# Substitutions in a nanobody against a Sphingobium DUF3168 protein

The target is a DUF3168 domain-containing protein from Sphingobium.

Target sequence: MSGAVAVRGAILAALREDAALMALVNLVADGERMKASPPWLLVGDPTGTGWGARGVDGLALRQPLLLTVRSDDSARMASVLERIDSVLRAMEGDLGAWRITSLHRARTSIAHGRTAWRASLDYAVRIARLH

Starting nanobody: QVQLVESGGGLVQPGGSLRLSCAASGFTFDSWWRIVMGWFRQAPGQGLEAVAAIDLFSGSTYYADSVKGRFTISRDNSKNTLYLQMNSLRAEDTAVYYCAADWYLWSLDPEKFDEWGQGTLVTVSS

Predicted starting complex, target first:
């Protein structure tokens, strides 16, 4: 299993399993093209490159997330953003054949559109293969 | 606030060229996240038709069959601007052209685009 697939699956599961987060959003979506009523959180497709030195087999990944809330609900935006980061920072590092060696929210971009606030999140994740 | 402002429309003879611009504000064309931008057009008495689209992250493009080889979608991230180069224009290209943006997965359905410009008129007439 690709390390990118393992990380994406772990992130999706961690977000969906968090009761506090699921009380704040209507859906945590796995690349689904259907529109949902806000608030919803989309787990996008990660990109990555190899990293490692001295025989370490690892990946440096960027995992995008998109949070959408109604234009009149900016307070919800802040609560959900904080909870997402709390959930992801608390994730278990062991992912079977892979171990998460670092995870942080590298970038946040917020856009206020006509009908919705949108927060684009870019999580930087490094993983190493376990043998 | 997200805002899209089109410009560059006008009157042109058949076979001529125009370049449309769509200046975006309220977000950046950063390619680290999937934002789909597109050009749509509406001829008098007709519905909206997708003309061209680009995924700002991957650079992947789409063109309607009626414009392939004649129109080119592009962007300039430093100016936060989307372009549509229209060459070999025909009378049937006469329409109001709209710029649109959305943060969803790739789609060409106008109902899926939430952010729209005001439109710019292109008239192709001798």
């Amino acid at each position: 299993m690709s390390g990118a697939v393992a990380v994406r699956g772990a992130i999706l599961a961690a977000l969906r399993e968090d009761a506090a987060l699921m009380a704040l959003v209507n859906l945590v979506a796995d690349g689904e093209r259907m529109k949902a009523s806000p608030p919803w959180l989309l787990v996008g497709d990660p990109t990555g490159t190899g990293w490692g030195a001295r025989g370490v087999d690892g990946l440096a990944l960027r995992q995008p997330l998109l949070l959408t809330v109604r234009s009149d609900d900016s307070a919800r935006m802040a609560s959900v953003l904080e909870r997402i980061d709390s959930v992801l920072r608390a994730m278990e590092g062991d992912l079977g054949a892979w171990r998460i060696t670092s995870l942080h929210r590298a970038r946040t971009s917020i856009a206020h559109g006509r009908t919705a606030w949108r927060a684009s999140l870019d999580y930087a994740v490094r993983i190493a293969r376990l043998h | 606030q997200v805002q899209l402002v089109e410009s560059g429309g006008g009157l042109v003879q058949p076979g001529g060229s125009l370049r449309l611009s769509c200046a975006a504000s309220g977000f950046t064309f950063d390619s680290w996240w999937r934002i789909v931008m597109g050009w749509f057009r509406q001829a008098p008495g007709q519905g909206l038709e997708a003309v061209a689209a680009i995924d700002l992250f991957s650079g992947s493009t789409y063109y309607a069959d009626s414009v392939k080889g004649r129109f080119t979608i592009s962007r300039d991230n430093s100016k936060n601007t989307l372009y549509l180069q229209m060459n070999s224009l025909r009378a049937e290209d006469t329409a109001v052209y709209y710029c649109a943006a959305d943060w969803y997965l790739w789609s060409l359905d106008p109902e899926k685009f939430d952010e729209w410009g005001q439109g710019t008129l292109v008239t192709v007439s001798s």

All structures and binding effects described here are predicted by computation, and none is measured in a laboratory.

## 1. What does G26L+E115H do to the starting design?

Predicted binding is reduced, so the start remains the incumbent, the best design so far. With each chain numbered sequentially, binder G26 in CDR1 only grazes target I110 and A111. Binder E115 in CDR3 rests against target G113, hydrogen-bonds to the backbone of R114 and forms a salt bridge with R118. The variant has no reliable bound structure. Losing the acid is a plausible cause, but neither substitution is tested alone.

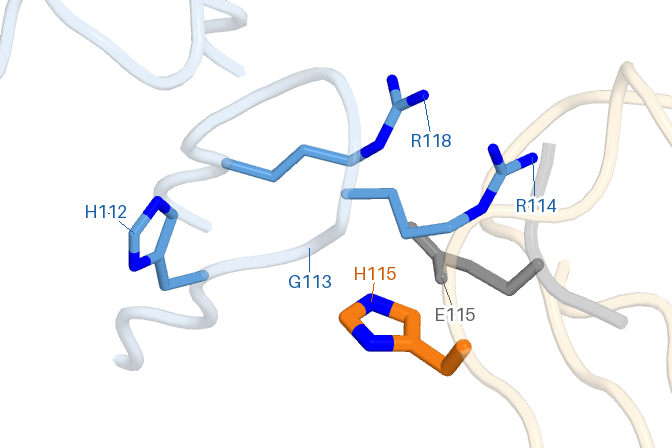
E115H is shown with the old side chain in gray, the new one in orange, and target H112, G113, R114 and R118 in blue. Only one of the repeated predictions is pictured each time, with dashes for its possible hydrogen bonds; some don't hold up in repeat predictions, and the text doesn't count them.

## 2. How does G26S fare?

It is inferior to the incumbent by the score. The variant cannot be placed confidently on the target, and the binder glycine's faint contacts do not explain why. Glycine may allow a backbone shape in CDR1 that other residues adopt less easily.

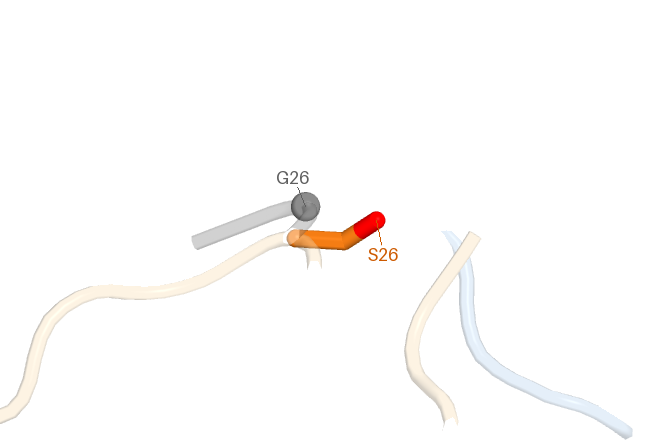
G26S is shown with no target residue close enough to draw.

## 3. What happens with E115R?

This substitution is expected to reduce affinity sharply. It puts a positive charge where the binder's glutamate pairs with target R118, and no dependable pose emerges. Repulsion from target R118 and nearby R114 is a likely reason.

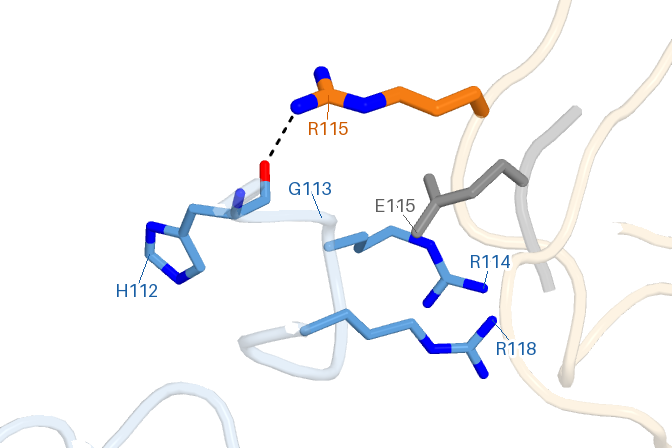
E115R is shown beside target H112, G113, R114 and R118.

## 4. What is the effect of W103Y+D114N?

The pair is predicted to be harmful. In the incumbent's CDR3, W103 lies against target L66, A111 and R118, while D114 forms a salt bridge with target R118 and hydrogen-bonds through its backbone to target R114. The variant's placement is uncertain. The smaller ring, the lost charge or both could be responsible.

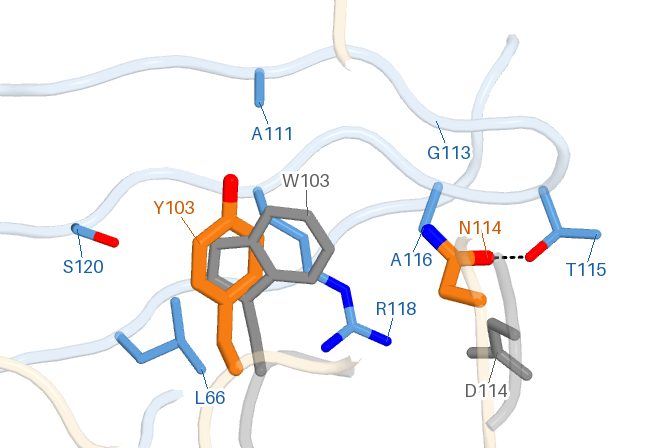
W103Y+D114N is shown among target residues including L66, A111, T115 and R118.

## 5. How does F57E compare with the incumbent?

Predicted binding is essentially unchanged, and the incumbent stays. Binder F57 in CDR2 leans on target T47, whereas the glutamate forms a salt bridge with target R62. Elsewhere, binder W33 gains target L42 and binder W32 loses target L121. This site appears to accept a charge pair in exchange for aromatic packing.

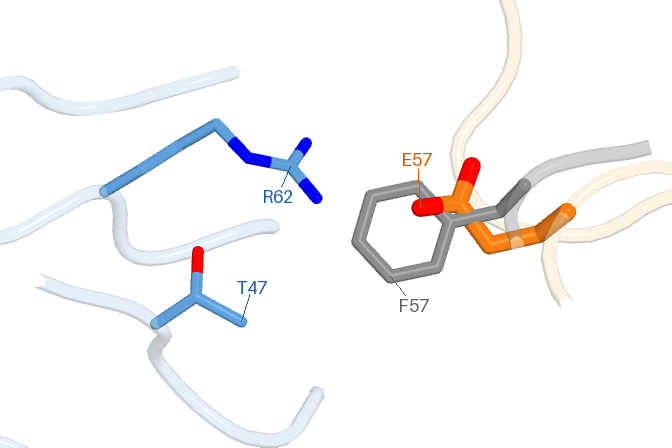
F57E is shown with target T47 and R62.

## 6. What does E115D do?

It is predicted to be harmless, but brings no clear gain and is not kept. The shorter acid retains the contact with target G113 and the hydrogen bond to the R114 backbone, though not the salt bridge with R118. Binder W33 also picks up target L42, while binder D30 loses its salt bridge with target R107. Set beside E115R, this suggests that a negative charge here matters more than one particular salt bridge.

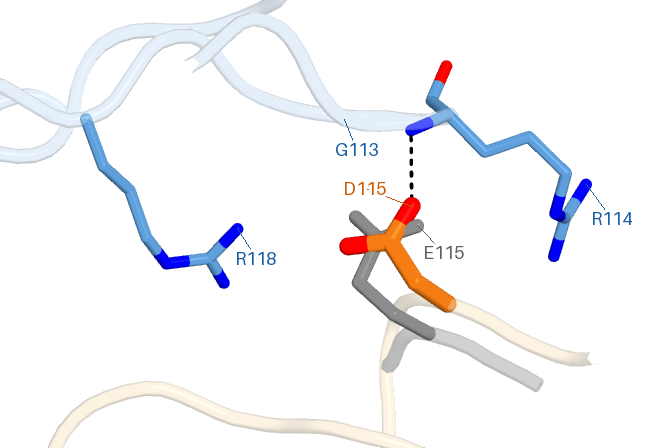
E115D is shown with target G113, R114 and R118.

## 7. Does D30A change predicted binding?

It leaves predicted binding about the same, so the incumbent stands. Alanine at this CDR1 position gives up the salt bridge and only brushes target R107. Nearby, binder W32 shifts from target R107, L121 and D122 toward L66, A111 and R118. The bridge seems dispensable, perhaps because water competes well for exposed charges.

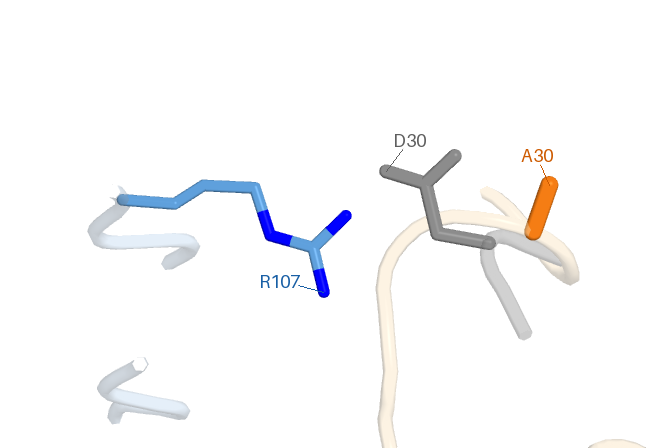
D30A is shown next to target R107.

## 8. What comes of F57T+E115L?

Predicted binding is greatly reduced. The binder loses both the ring that meets target T47 and the acid facing target R114 and R118, and no trustworthy complex is modelled. Since position 57 tolerates glutamate, suspicion falls on placing leucine beside the target's arginines, although threonine may contribute.

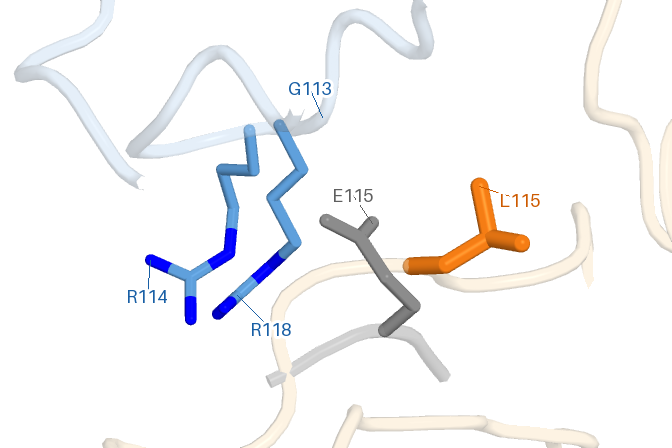
E115L is shown with target G113, R114 and R118.

## 9. How does W106P fare?

Predicted binding is improved, and this variant becomes the incumbent. Neither residue at this CDR3 position makes a lasting contact with the target. Elsewhere, binder W32 gains a hydrogen bond to the backbone of target L121, binder W33 trades target S120 for L42, and binder D30 loses its bridge to target R107. Direct contacts at position 106 do not explain the gain, but proline restricts the backbone and may favor a loop shape suited to binding.

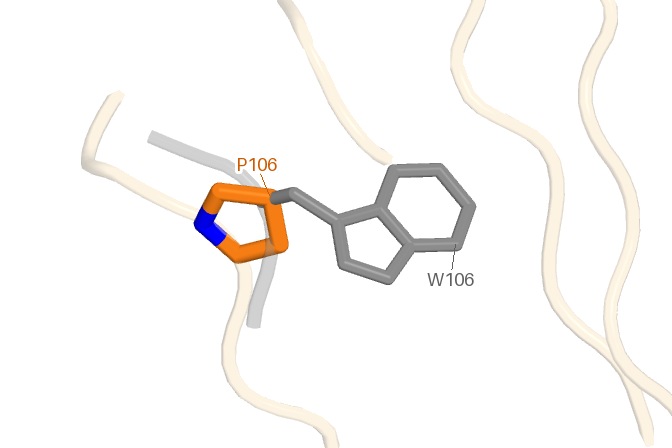
W106P is shown with no target residue near enough to draw.

## 10. What happens when D114E+E115S is added?

The result is far inferior to the incumbent by the score. Both original binder acids form salt bridges with target R118 and hydrogen bonds with target R114. The variant lengthens one and neutralizes the other, and its binding position is unresolved. The lost charge at binder position 115 fits the earlier trials, but the effects cannot be separated.

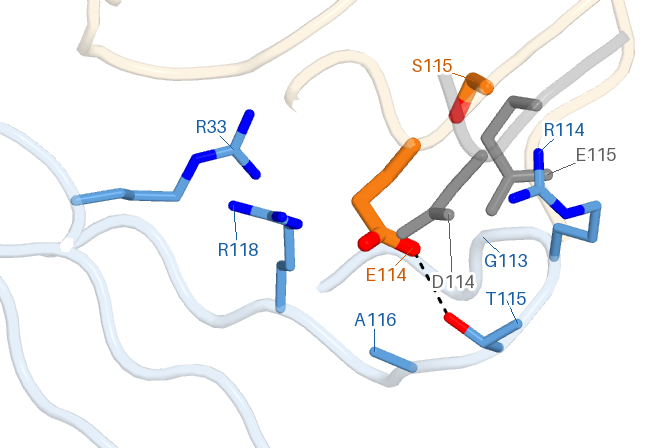
D114E+E115S is shown among target residues including R33, G113, R114 and R118.

## 11. What is the effect of F27M+W103D?

It is predicted to be very harmful. In the incumbent, F27 in CDR1 scarcely reaches target A111, while W103 sits against target L66 and R118. No convincing pose is found for the variant. Aspartate seems a poor substitute for a broad ring on a partly hydrophobic surface, even with an arginine nearby, though F27M may share the blame.

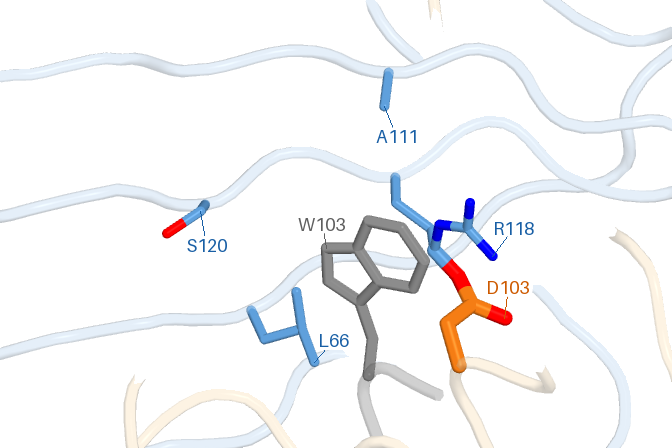
W103D is shown with target L66, A111, R118 and S120.

## 12. What does W33I do?

It is expected to enhance affinity, and joins W106P in the incumbent. Binder W33 in CDR1 covers target L42, G44, P64, L65 and L66, whereas isoleucine rests on target S109.

Several other contacts change too. Binder R34 gains a hydrogen bond to the backbone of target D45, binder W103 regains target A111, and binder Y104 moves from target W40 to G44. Binder W32 loses its hydrogen bond to target L121. The smaller side chain may let the surrounding loops settle better, so a residue with extensive contacts is not necessarily the best fit.

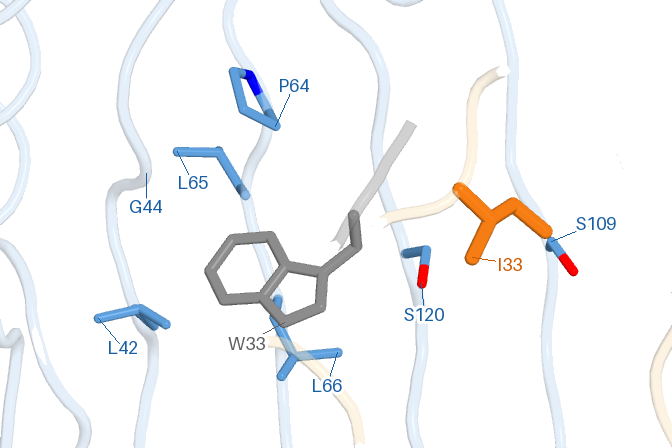
W33I is shown among target residues including L42, P64, L66 and S109.

## 13. How does W32Q+E115N compare with the incumbent?

Predicted binding is reduced by a wide margin. Binder W32 spreads over target strand residues R107, T108, S109, S120 and D122, while glutamine only skims R62, R107 and D122. Binder N115 lacks the glutamate's hydrogen bond and salt bridge, keeping just faint contact with target G113 and R114.

Binder I33 and R34 also lose their respective contacts with target S109 and D45. New hydrogen bonds from binder D114 to the backbone of target R114 and T115 apparently do not compensate. Either substitution could account for much of the loss.

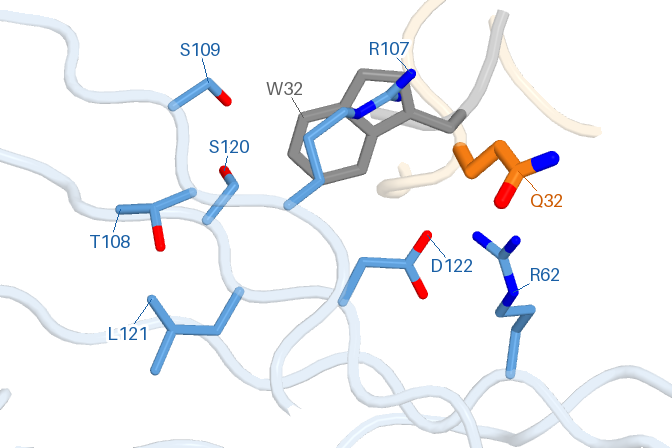
W32Q is shown among target residues including R62, R107, S109 and D122.

## 14. What happens with W32Y?

It is expected to reduce affinity greatly. Tyrosine replaces the binder tryptophan that spans the target strands around S109 and S120, and the nanobody can no longer be positioned with confidence. An aromatic ring alone appears insufficient: this surface probably favors the size and shape of tryptophan's fused rings.

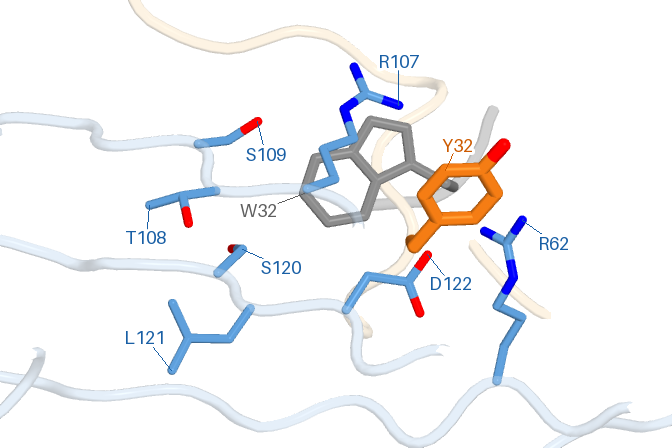
W32Y is shown among target residues including R107, S109, S120 and D122.

## 15. How does W103P fare?

By the score, it is far inferior to the incumbent. Proline removes the binder ring that lies on target L66, A111 and R118, and no reliable complex results. Lost packing, a distorted CDR3 or both may explain this. The same exchange is predicted to help at binder position 106, where tryptophan has no steady target contact to lose.

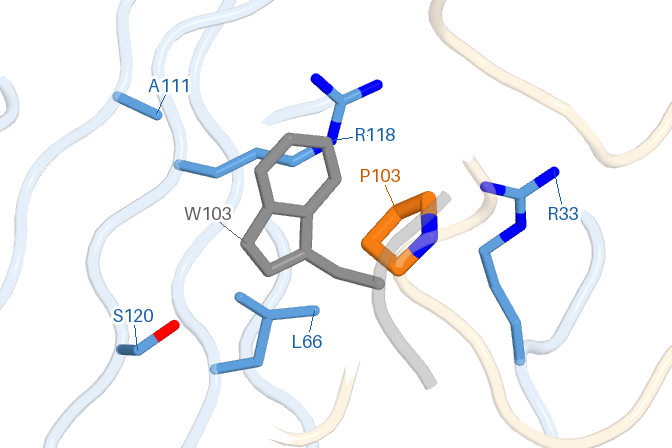
W103P is laid onto the earlier design's pose, with target R33, L66, A111, R118 and S120.

## 16. What comes of F27W+L105P?

The pair is predicted to be helpful, and both substitutions enter the incumbent. Binder F27 grazes target A111, and tryptophan extends that light touch to S109 and I110. Binder L105 in CDR3 has no persistent target contact by this stage, while proline brushes target E32 and R33. Binder V2, in the framework, also gains contact with target A111. These modest changes may reflect better loop positioning, but neither substitution can be credited alone.

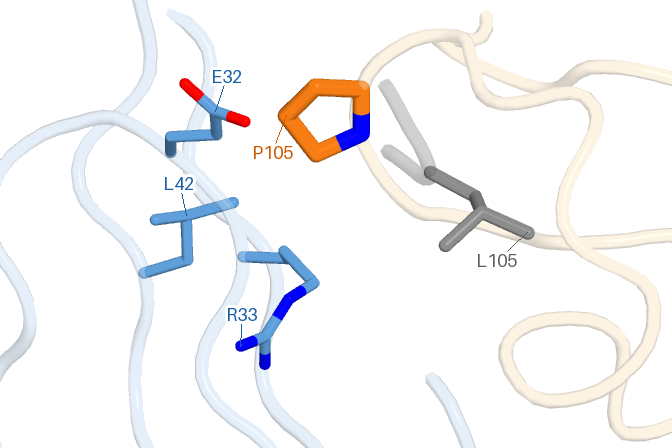
L105P is shown with target E32, R33 and L42.

## 17. What does W32Q+W103I do?

Predicted binding is strongly reduced, and the incumbent stays. The binder gives up one tryptophan lying across target R107, T108, S109, S120 and D122, and another against target L66, A111 and R118. The variant's pose is uncertain. The smaller side chains probably cannot cover these surfaces, though their separate costs are unknown.

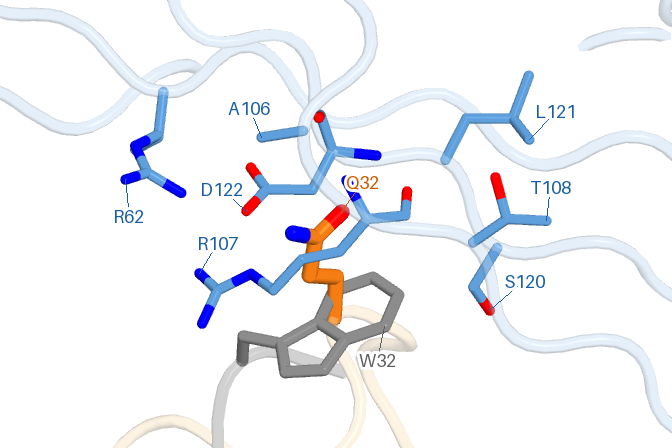
W32Q is laid onto the earlier design's pose, among target residues including R107, T108, S120 and D122.

## Which design ranks highest?

The best design in the series carries F27W+W33I+L105P+W106P. Its predicted binding is greatly improved over the start, and its interface is modelled with confidence.

Final nanobody: QVQLVESGGGLVQPGGSLRLSCAASGWTFDSWIRIVMGWFRQAPGQGLEAVAAIDLFSGSTYYADSVKGRFTISRDNSKNTLYLQMNSLRAEDTAVYYCAADWYPPSLDPEKFDEWGQGTLVTVSS

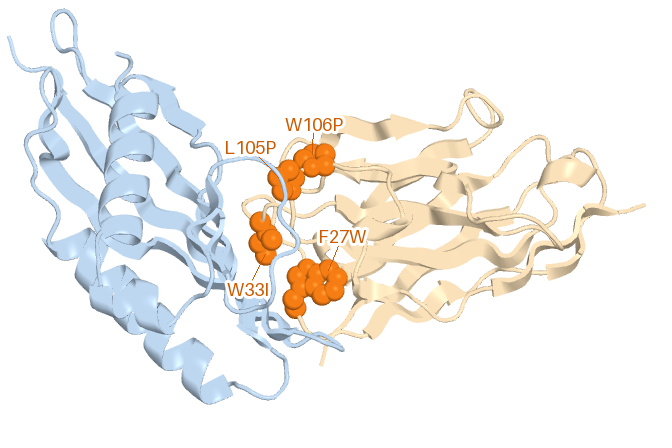
The final complex is shown with the target in pale blue, the binder in pale orange, and the side chains that differ from the start as orange spheres.

## What does this target want from a binder?

The predictions favor broad aromatic side chains on the target's strands: binder W32 across target R107, T108, S109, S120 and D122, and binder W103 against target L66, A111 and R118. They also favor an acid at binder position 115, either glutamate or aspartate, near target R114 and R118. Binder D114 pairs with target R118 too, though it is never changed alone.

Around this core, the predictions prefer isoleucine to tryptophan at binder position 33, proline at 106, and W27 with P105 as a pair. Supporting contacts run from binder V2 and R34 to the backbone of target H112 and D45, respectively, from binder Y104 to target L42, and from binder K112 to target R33. Binder positions 30 and 57 have some latitude, accepting alanine and glutamate, respectively.

In the binder, the predictions argue against shrinking W32, even to tyrosine, against replacing W103 or G26, and against reversing the charge at position 115. Every variant that neutralizes that acid also ranks lower, although each carries a second substitution.